# Fitting a nanobody to the strands of a Paenibacillus BIG2 domain-containing protein

A site built mostly from β-strands poses a mixed chemical problem: a binder has to cover nonpolar side chains without leaving nearby charges and backbone groups cut off from water and unpaired. The site here, on a BIG2 domain-containing protein from Paenibacillus, set isoleucine, valine, cysteine and proline among lysines and a glutamine.

Target sequence: MRNHGKKKITVGVEDTRTLRIPLKPGLSVLKCISGNAEVLECTHDRTTVSITGLRPGVTTVCVIIGANGRPAMQLVYAVRVVEQDEE

Starting nanobody: QVQLQESGGGLVQAGGSLRLSCAGSGRTSGIGAVAWFRQAPGKEREFVSSIFLFVNYTVYRDSVKGRFTIARDNAANAVYLQMNSLKPEDTAVYYCAAAEDNGEYGYWGQGTQVTVSS

Modelled complex:
Amino acid sequence: MRNHGKKKITVGVEDTRTLRIPLKPGLSVLKCISGNAEVLECTHDRTTVSITGLRPGVTTVCVIIGANGRPAMQLVYAVRVVEQDEE
Amino acid sequence: QVQLQESGGGLVQAGGSLRLSCAGSGRTSGIGAVAWFRQAPGKEREFVSSIFLFVNYTVYRDSVKGRFTIARDNAANAVYLQMNSLKPEDTAVYYCAAAEDNGEYGYWGQGTQVTVSS
Repeated sequence: MRNHGKKKITVGVEDTRTLRIPLKPGLSVLKCISGNAEVLECTHDRTTVSITGLRPGVTTVCVIIGANGRPAMQLVYAVRVVEQDEE
Repeated sequence: QVQLQESGGGLVQAGGSLRLSCAGSGRTSGIGAVAWFRQAPGKEREFVSSIFLFVNYTVYRDSVKGRFTIARDNAANAVYLQMNSLKPEDTAVYYCAAAEDNGEYGYWGQGTQVTVSS
């Protein structure tokens, strides 16, 4: 998988990582989409995306950014979900 | 280094259908999204529909939901817009546009005219 220009993230199973999304003035996060809902899920508010690991694997999170419900751009994160064995 | 070419426009009566195609050439491997925009004379360009390729997710402007369908044709390295139940207010030049993974829509076709007569 080529990740040129993609941001890379690692998240543990059952952990949640919250990202502040770089936004130009007047824009907000409209939606986040998991590339594989068995591996991870995501939620968002206007300026952040929260990623929760579900099972080990690699997939993407697509963050759609825009104004007034109109998409203007996207950000793609490559996300690796890993086992946790320290508690 | 991405070139986009629209096709499939034309004149059709209200209630009719057209299928627009957006064929990509050049270095298309970095393209993460394709969208259709349209512009009627004297109006601002407006968003119609988009497809986000990594997650296979589609978005439609409200006025075309249920009538238009955007889809990927991997065999032709193309995206199409199926337009059904066309109305005179759908008359416009339709542009396809493409965006790289972490970018705005930076690649544009030259447009194809759609004219819907009553």

Every structure and effect on binding below was a computed prediction, plausible at best, and none was measured. Numbering is sequential along each chain and follows no antibody scheme.

In the starting model, the nanobody's second binding loop, CDR2, lay against a patch including target Ile33, Cys62 and Ile64, while CDR3 reached the target's backbone and lysines. Each step made substitutions in the working design, meaning the best nanobody up to that point.

## Step 1: valine 55 to threonine and tyrosine 105 to phenylalanine

This variant was compared with the starting nanobody, and its predicted binding was better. In CDR2, Thr55 rested on target Ile33 and Cys62, as the similarly shaped valine had. In CDR3, Phe105 settled against target Ala72, which tyrosine had only grazed. Elsewhere, binder Phe54 exchanged target Lys6 and Val76 for Cys62, and binder Asp101 lost its salt bridge to target Lys6.

Closer packing at position 105 may have helped, but neither substitution was tested alone. Both were carried forward.

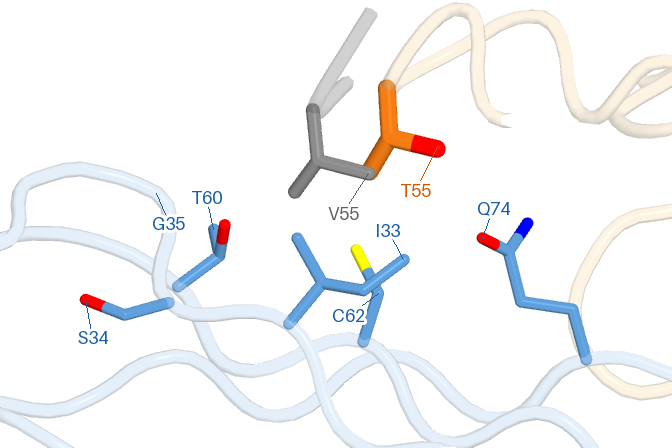
Valine 55 to threonine, with the old side chain in gray, the new one in orange and target residues, including Ile33 and Cys62, in blue. Dashes in these pictures mark polar contacts in a single prediction; the discussion ignores those that don't recur across predictions.

## Step 2: glycine 32 to aspartate

The predicted complex was far looser than that of the working design. Gly32, in CDR1, had lightly touched target Gln74, and the variant could not be placed reliably on the target. Glycine takes little room and permits unusual backbone angles, either of which might have mattered. It was retained.

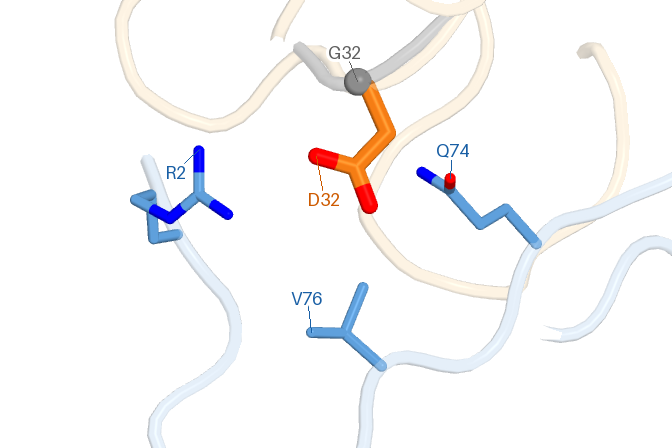
Glycine 32 to aspartate, with the variant laid onto the earlier pose beside target Arg2, Gln74 and Val76.

## Step 3: aspartate 101 to isoleucine

In the model, this variant seemed to bind more strongly than the working design. Asp101, in CDR3, had by now formed a salt bridge with target Arg2. Isoleucine instead leaned on target Val76, and binder Gly32 gained a backbone hydrogen bond to target Gln74. Covering a nonpolar side chain was perhaps worth more than an ion pair competing with water. Ile101 joined the working design.

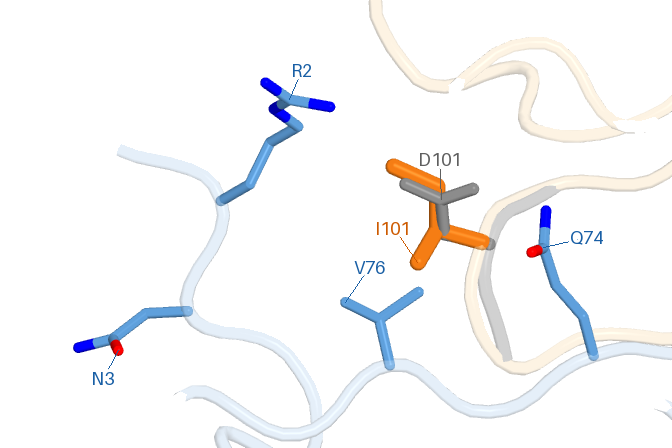
Aspartate 101 to isoleucine, near target Arg2, Gln74 and Val76.

## Step 4: phenylalanine 52 to threonine and asparagine 102 to histidine

The computed effect of this pair was to weaken binding greatly. Phe52, in CDR2, had covered target Ile64, Pro71 and Gln74, whereas the small threonine made only glancing contacts. In CDR3, His102 preserved asparagine's hydrogen bonds to the backbone of target Gln74 and Val76. The lost ring was thus the more visible suspect, though histidine could not be cleared. Neither was kept.

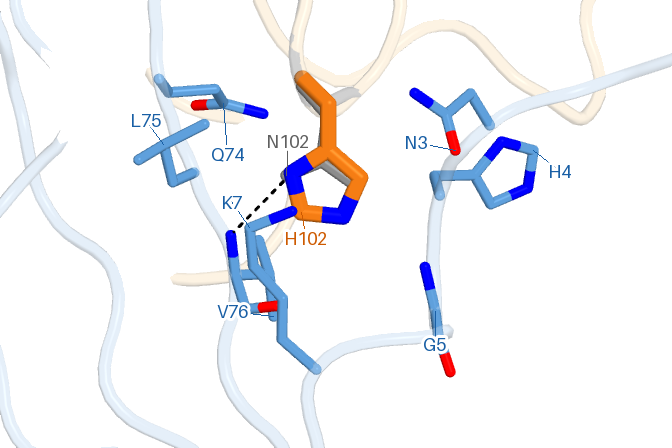
Asparagine 102 to histidine, beside target Gly5, Gln74, Leu75 and Val76.

## Step 5: glycine 32 to leucine

Against the working design, this variant's predicted binding was far worse. The backbone of Gly32 had been hydrogen-bonded to target Gln74, but leucine left no trustworthy pose to inspect. With both a charged and a nonpolar replacement faring badly, space or loop shape seemed a likelier constraint than polarity. Glycine stayed.

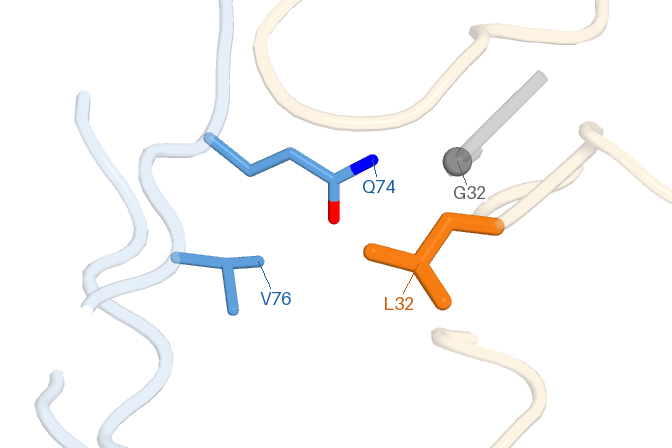
Glycine 32 to leucine, near target Gln74 and Val76.

## Step 6: isoleucine 101 to glutamine

The modelled complex was likely looser than the working design's. Glutamine still lay against target Val76, while binder Asn102 gained contact with target Lys7 and binder Thr55 lost target Cys62. A polar amide probably suited valine less well than a hydrocarbon did, in keeping with the earlier preference for isoleucine over aspartate. Ile101 remained.

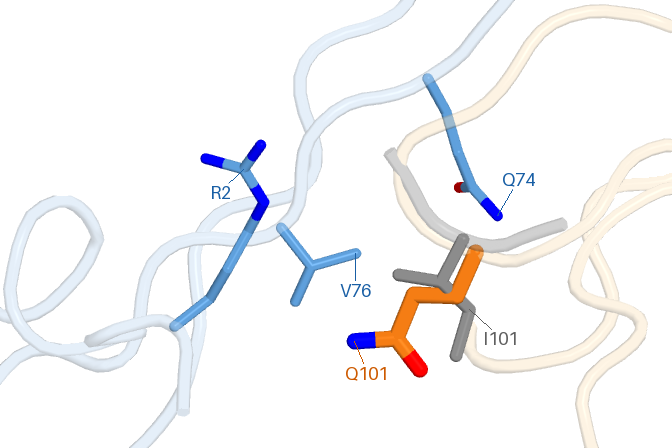
Isoleucine 101 to glutamine, with target Arg2, Gln74 and Val76.

## Step 7: glutamate 104 to isoleucine

This variant was predicted to bind less strongly than the working design. Glu104, in CDR3, had both touched target Met73 and formed a salt bridge with target Lys24. Isoleucine kept only the methionine contact, suggesting that this ion pair was useful and that nothing had replaced it. The substitution was dropped.

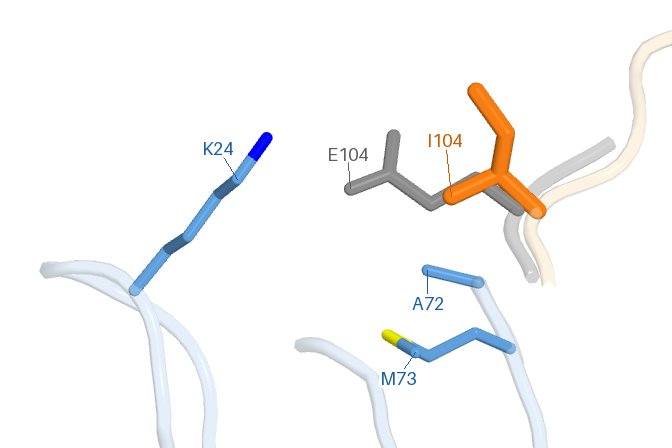
Glutamate 104 to isoleucine, beside target Lys24, Ala72 and Met73.

## Step 8: alanine 33 to glycine and tyrosine 57 to histidine

Together these substitutions sharply weakened predicted binding. The binder's Ala33, in CDR1, had made no stable contact, and glycine only brushed target Gln74. In CDR2, His57 met target Lys31, Ile33 and Ile64, just as tyrosine had. The contacts did not explain the loss, although a floppier loop or a smaller, more polar ring could have contributed. Both were discarded.

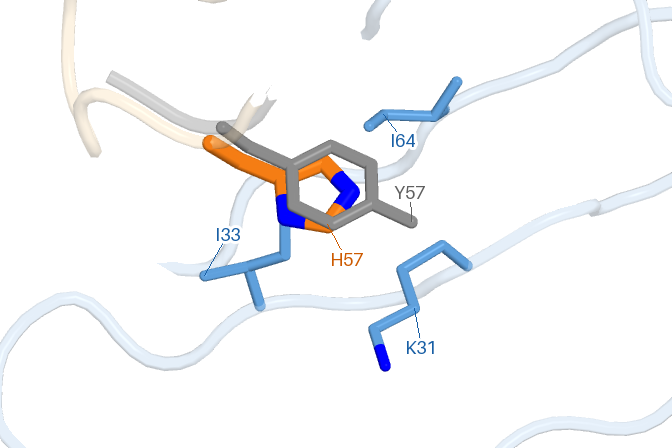
Tyrosine 57 to histidine, with target Lys31, Ile33 and Ile64.

## Step 9: phenylalanine 52 to tyrosine

Set against the working design, this variant's computed binding was worse. Tyr52 kept target Ile64 and Gln74 but lost Pro71, as did binder Val59. New hydrogen bonds from binder Asn102 and Phe105 to the target's backbone did not make up the difference. The added hydroxyl may have disturbed the fit around the proline, and phenylalanine was retained.

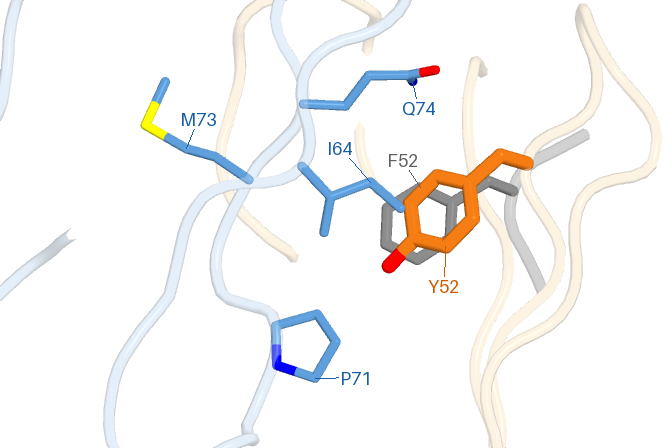
Phenylalanine 52 to tyrosine, among target Ile64, Pro71 and Gln74.

## Step 10: glycine 30 to lysine and phenylalanine 105 to leucine

The complex bearing this pair was expected to be much looser than the working design's. Gly30, in CDR1, had skimmed target Arg2, and lysine found no lasting partner. Leu105 scarcely reached target Ala72, where phenylalanine had sat firmly. Lost packing or a positive charge near arginine might have been responsible, but the effects could not be separated. Neither substitution was adopted.

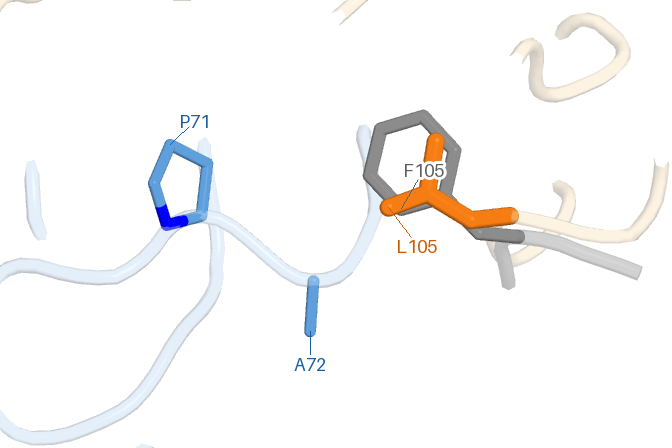
Phenylalanine 105 to leucine, beside target Pro71 and Ala72.

## Step 11: tyrosine 57 to tryptophan

The modelled variant appeared to bind less strongly than the working design. Tryptophan covered the same target residues as tyrosine, Lys31, Ile33 and Ile64, and binder Asn102 picked up target Lys7. These contacts offered no clear cause, though the bulkier ring may have matched the surface less well. Tyrosine stayed.

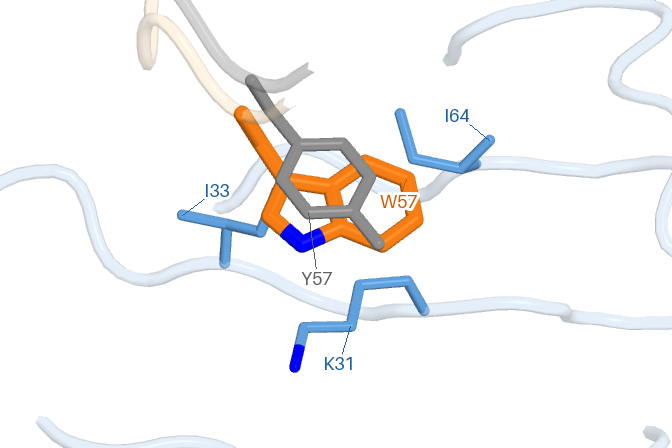
Tyrosine 57 to tryptophan, with target Lys31, Ile33 and Ile64.

## Step 12: tyrosine 57 to glutamate

This substitution's predicted effect was a large weakening of binding. Glutamate held on to target Ile33 but lost Lys31 and Ile64, forming no salt bridge with the lysine. The target's Lys31 probably served as a packing surface, its long hydrocarbon stem suiting an aromatic ring. Glutamate was set aside.

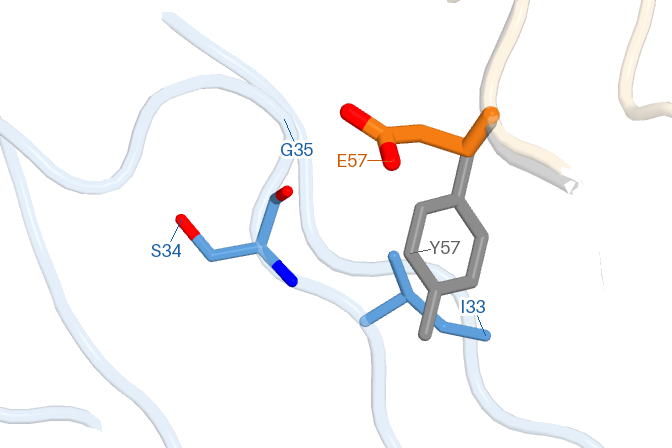
Tyrosine 57 to glutamate, with the old binder laid onto the new pose near target Ile33, Ser34 and Gly35.

## Step 13: phenylalanine 52 to leucine and threonine 55 to serine

Compared with the working design, predicted binding was judged far worse. Phe52 had covered target Ile64, Pro71 and Gln74, and Thr55 had met target Ile33 and Cys62. The variant's placement was too uncertain for its contacts to be read. Trimming both side chains may have removed too much of the CDR2 surface, and neither change was kept.

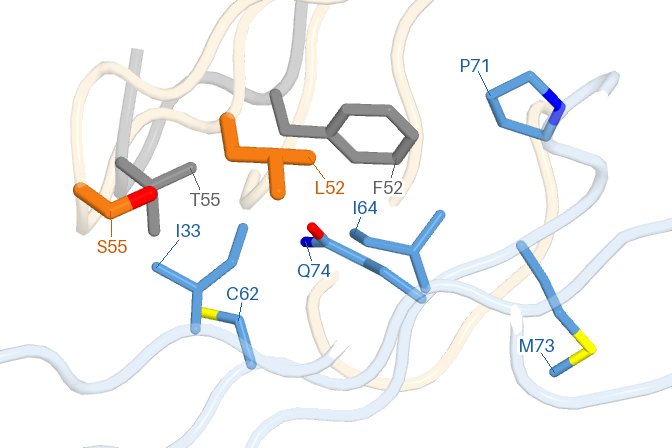
Phenylalanine 52 to leucine and threonine 55 to serine, near target Ile33, Cys62, Ile64 and Pro71.

## Step 14: phenylalanine 52 to isoleucine and tyrosine 57 to phenylalanine

The computed complex was likely far looser than the working design's. Ile52 retained target Ile64 and Gln74 but missed Pro71, while Phe57 retained target Lys31 and Ile33 but missed Ile64. Both replacements were nonpolar, which suggested that shape and reach also counted, though the share of each was unknown. The working design was unchanged.

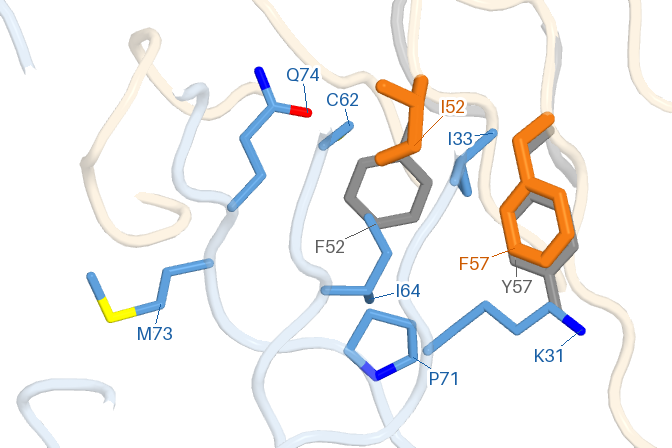
Phenylalanine 52 to isoleucine and tyrosine 57 to phenylalanine, with target Lys31, Ile33, Ile64 and Pro71.

## Step 15: threonine 55 to leucine and tyrosine 57 to alanine

By prediction, this variant bound much less strongly than the working design. Leu55 stayed on target Ile33 but traded Cys62 for Gly35. Ala57 kept only a faint touch on target Ile33, while binder Asn102 gained a hydrogen bond to the backbone of target Gly5. Removing the ring was a plausible cause, although leucine may have added to the loss. Both were dropped.

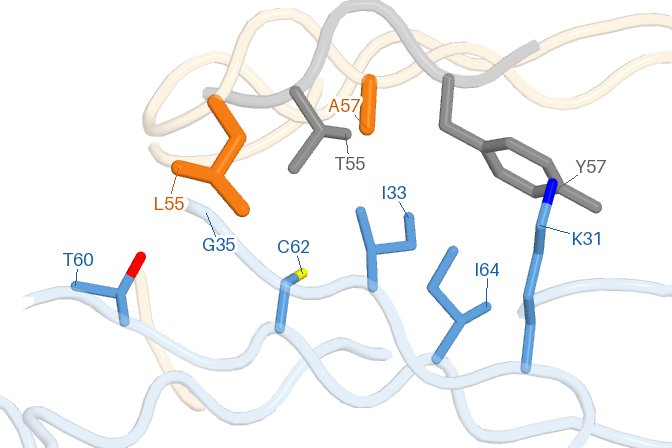
Threonine 55 to leucine and tyrosine 57 to alanine, near target Lys31, Ile33, Gly35, Cys62 and Ile64.

## Step 16: phenylalanine 54 to leucine

What this substitution did to predicted binding was strengthen it. Phe54, in CDR2, no longer had a consistent partner in the working design, whereas leucine nestled against target Cys62 and Val76. The smaller, branched side chain apparently fitted where the rigid ring had not. The gain came despite the loss of the backbone hydrogen bond from binder Gly32 to target Gln74. Leu54 was carried forward.

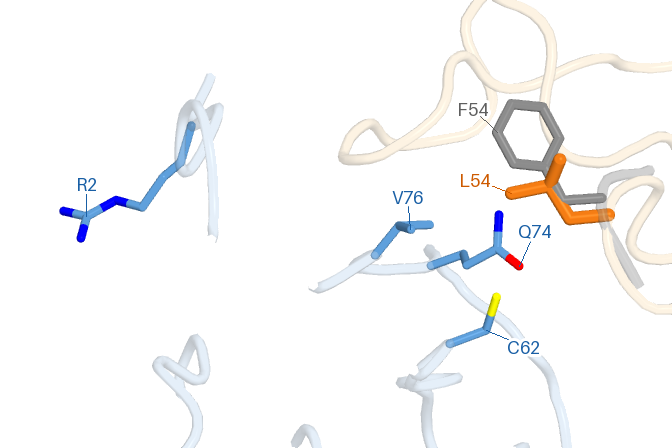
Phenylalanine 54 to leucine, beside target Cys62, Gln74 and Val76.

## Step 17: threonine 55 to valine and asparagine 102 to leucine

Against the updated working design, computed binding was far worse. Val55 kept threonine's contacts with target Ile33 and Cys62. Leu102 still touched target Leu75 but lost asparagine's hydrogen bonds to the backbone of target Gln74 and Val76, and binder Leu54 slipped off target Cys62. The missing bonds were the likelier explanation, though the pairing left that unproven. Neither substitution was retained.

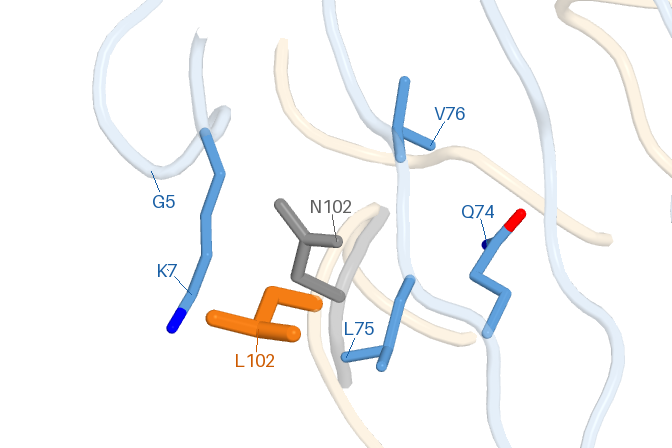
Asparagine 102 to leucine, with target Gln74, Leu75 and Val76.

## Step 18: phenylalanine 52 to tyrosine

With Leu54 now present, the complex bearing this substitution was predicted to be far looser than the working design's. As in step 9, tyrosine kept target Ile64 and Gln74 and lost Pro71, again suggesting a poorly accommodated hydroxyl. The contacts did not show why the penalty was larger this time. Phenylalanine remained.

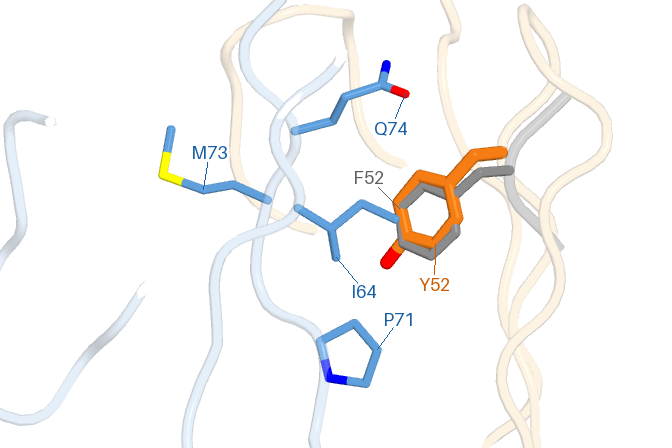
Phenylalanine 52 to tyrosine, near target Ile64, Pro71, Met73 and Gln74.

## The resulting nanobody

The best design overall came from step 16. It carried phenylalanine 54 to leucine, valine 55 to threonine, aspartate 101 to isoleucine and tyrosine 105 to phenylalanine. Its predicted binding was far better than the starting nanobody's, and its interface was modelled with confidence.

Final sequence: QVQLQESGGGLVQAGGSLRLSCAGSGRTSGIGAVAWFRQAPGKEREFVSSIFLLTNYTVYRDSVKGRFTIARDNAANAVYLQMNSLKPEDTAVYYCAAAEINGEFGYWGQGTQVTVSS

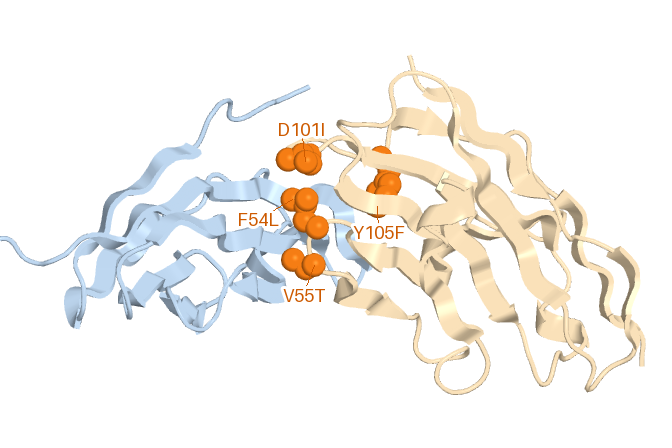
The whole final complex, with the target in pale blue, the binder in pale orange and the side chains that differ from the start as orange spheres.

## What this target wants from a binder

The predictions favored a closely fitted, largely nonpolar CDR2. That meant phenylalanine at 52 over target Ile64, Pro71 and Gln74, tyrosine at 57 across target Lys31, Ile33 and Ile64, and leucine at 54 against target Cys62 and Val76. Binder Phe47 and Val59 also touched target Pro71 but were never varied.

In CDR3, they favored a mixture: nonpolar isoleucine at 101 on target Val76, asparagine at 102 bonding to the target's backbone, and glutamate at 104 pairing with target Lys24. Asn102 was only ever replaced alongside another residue, so its role was less certain. Likewise, binder Thr55 on target Ile33 and Cys62, and binder Phe105 on target Ala72, were favored only as a pair.

The changes to avoid, by these predictions, were adding a side chain at binder Gly32, adding a hydroxyl to Phe52, enlarging or charging the side chain at 57, and removing the charge at 104. Every pair that removed the ring at 52 or 57 also fared badly. Nonpolar side chains were favored where they fitted the target's surface, with polar groups kept opposite its strand backbone and Lys24.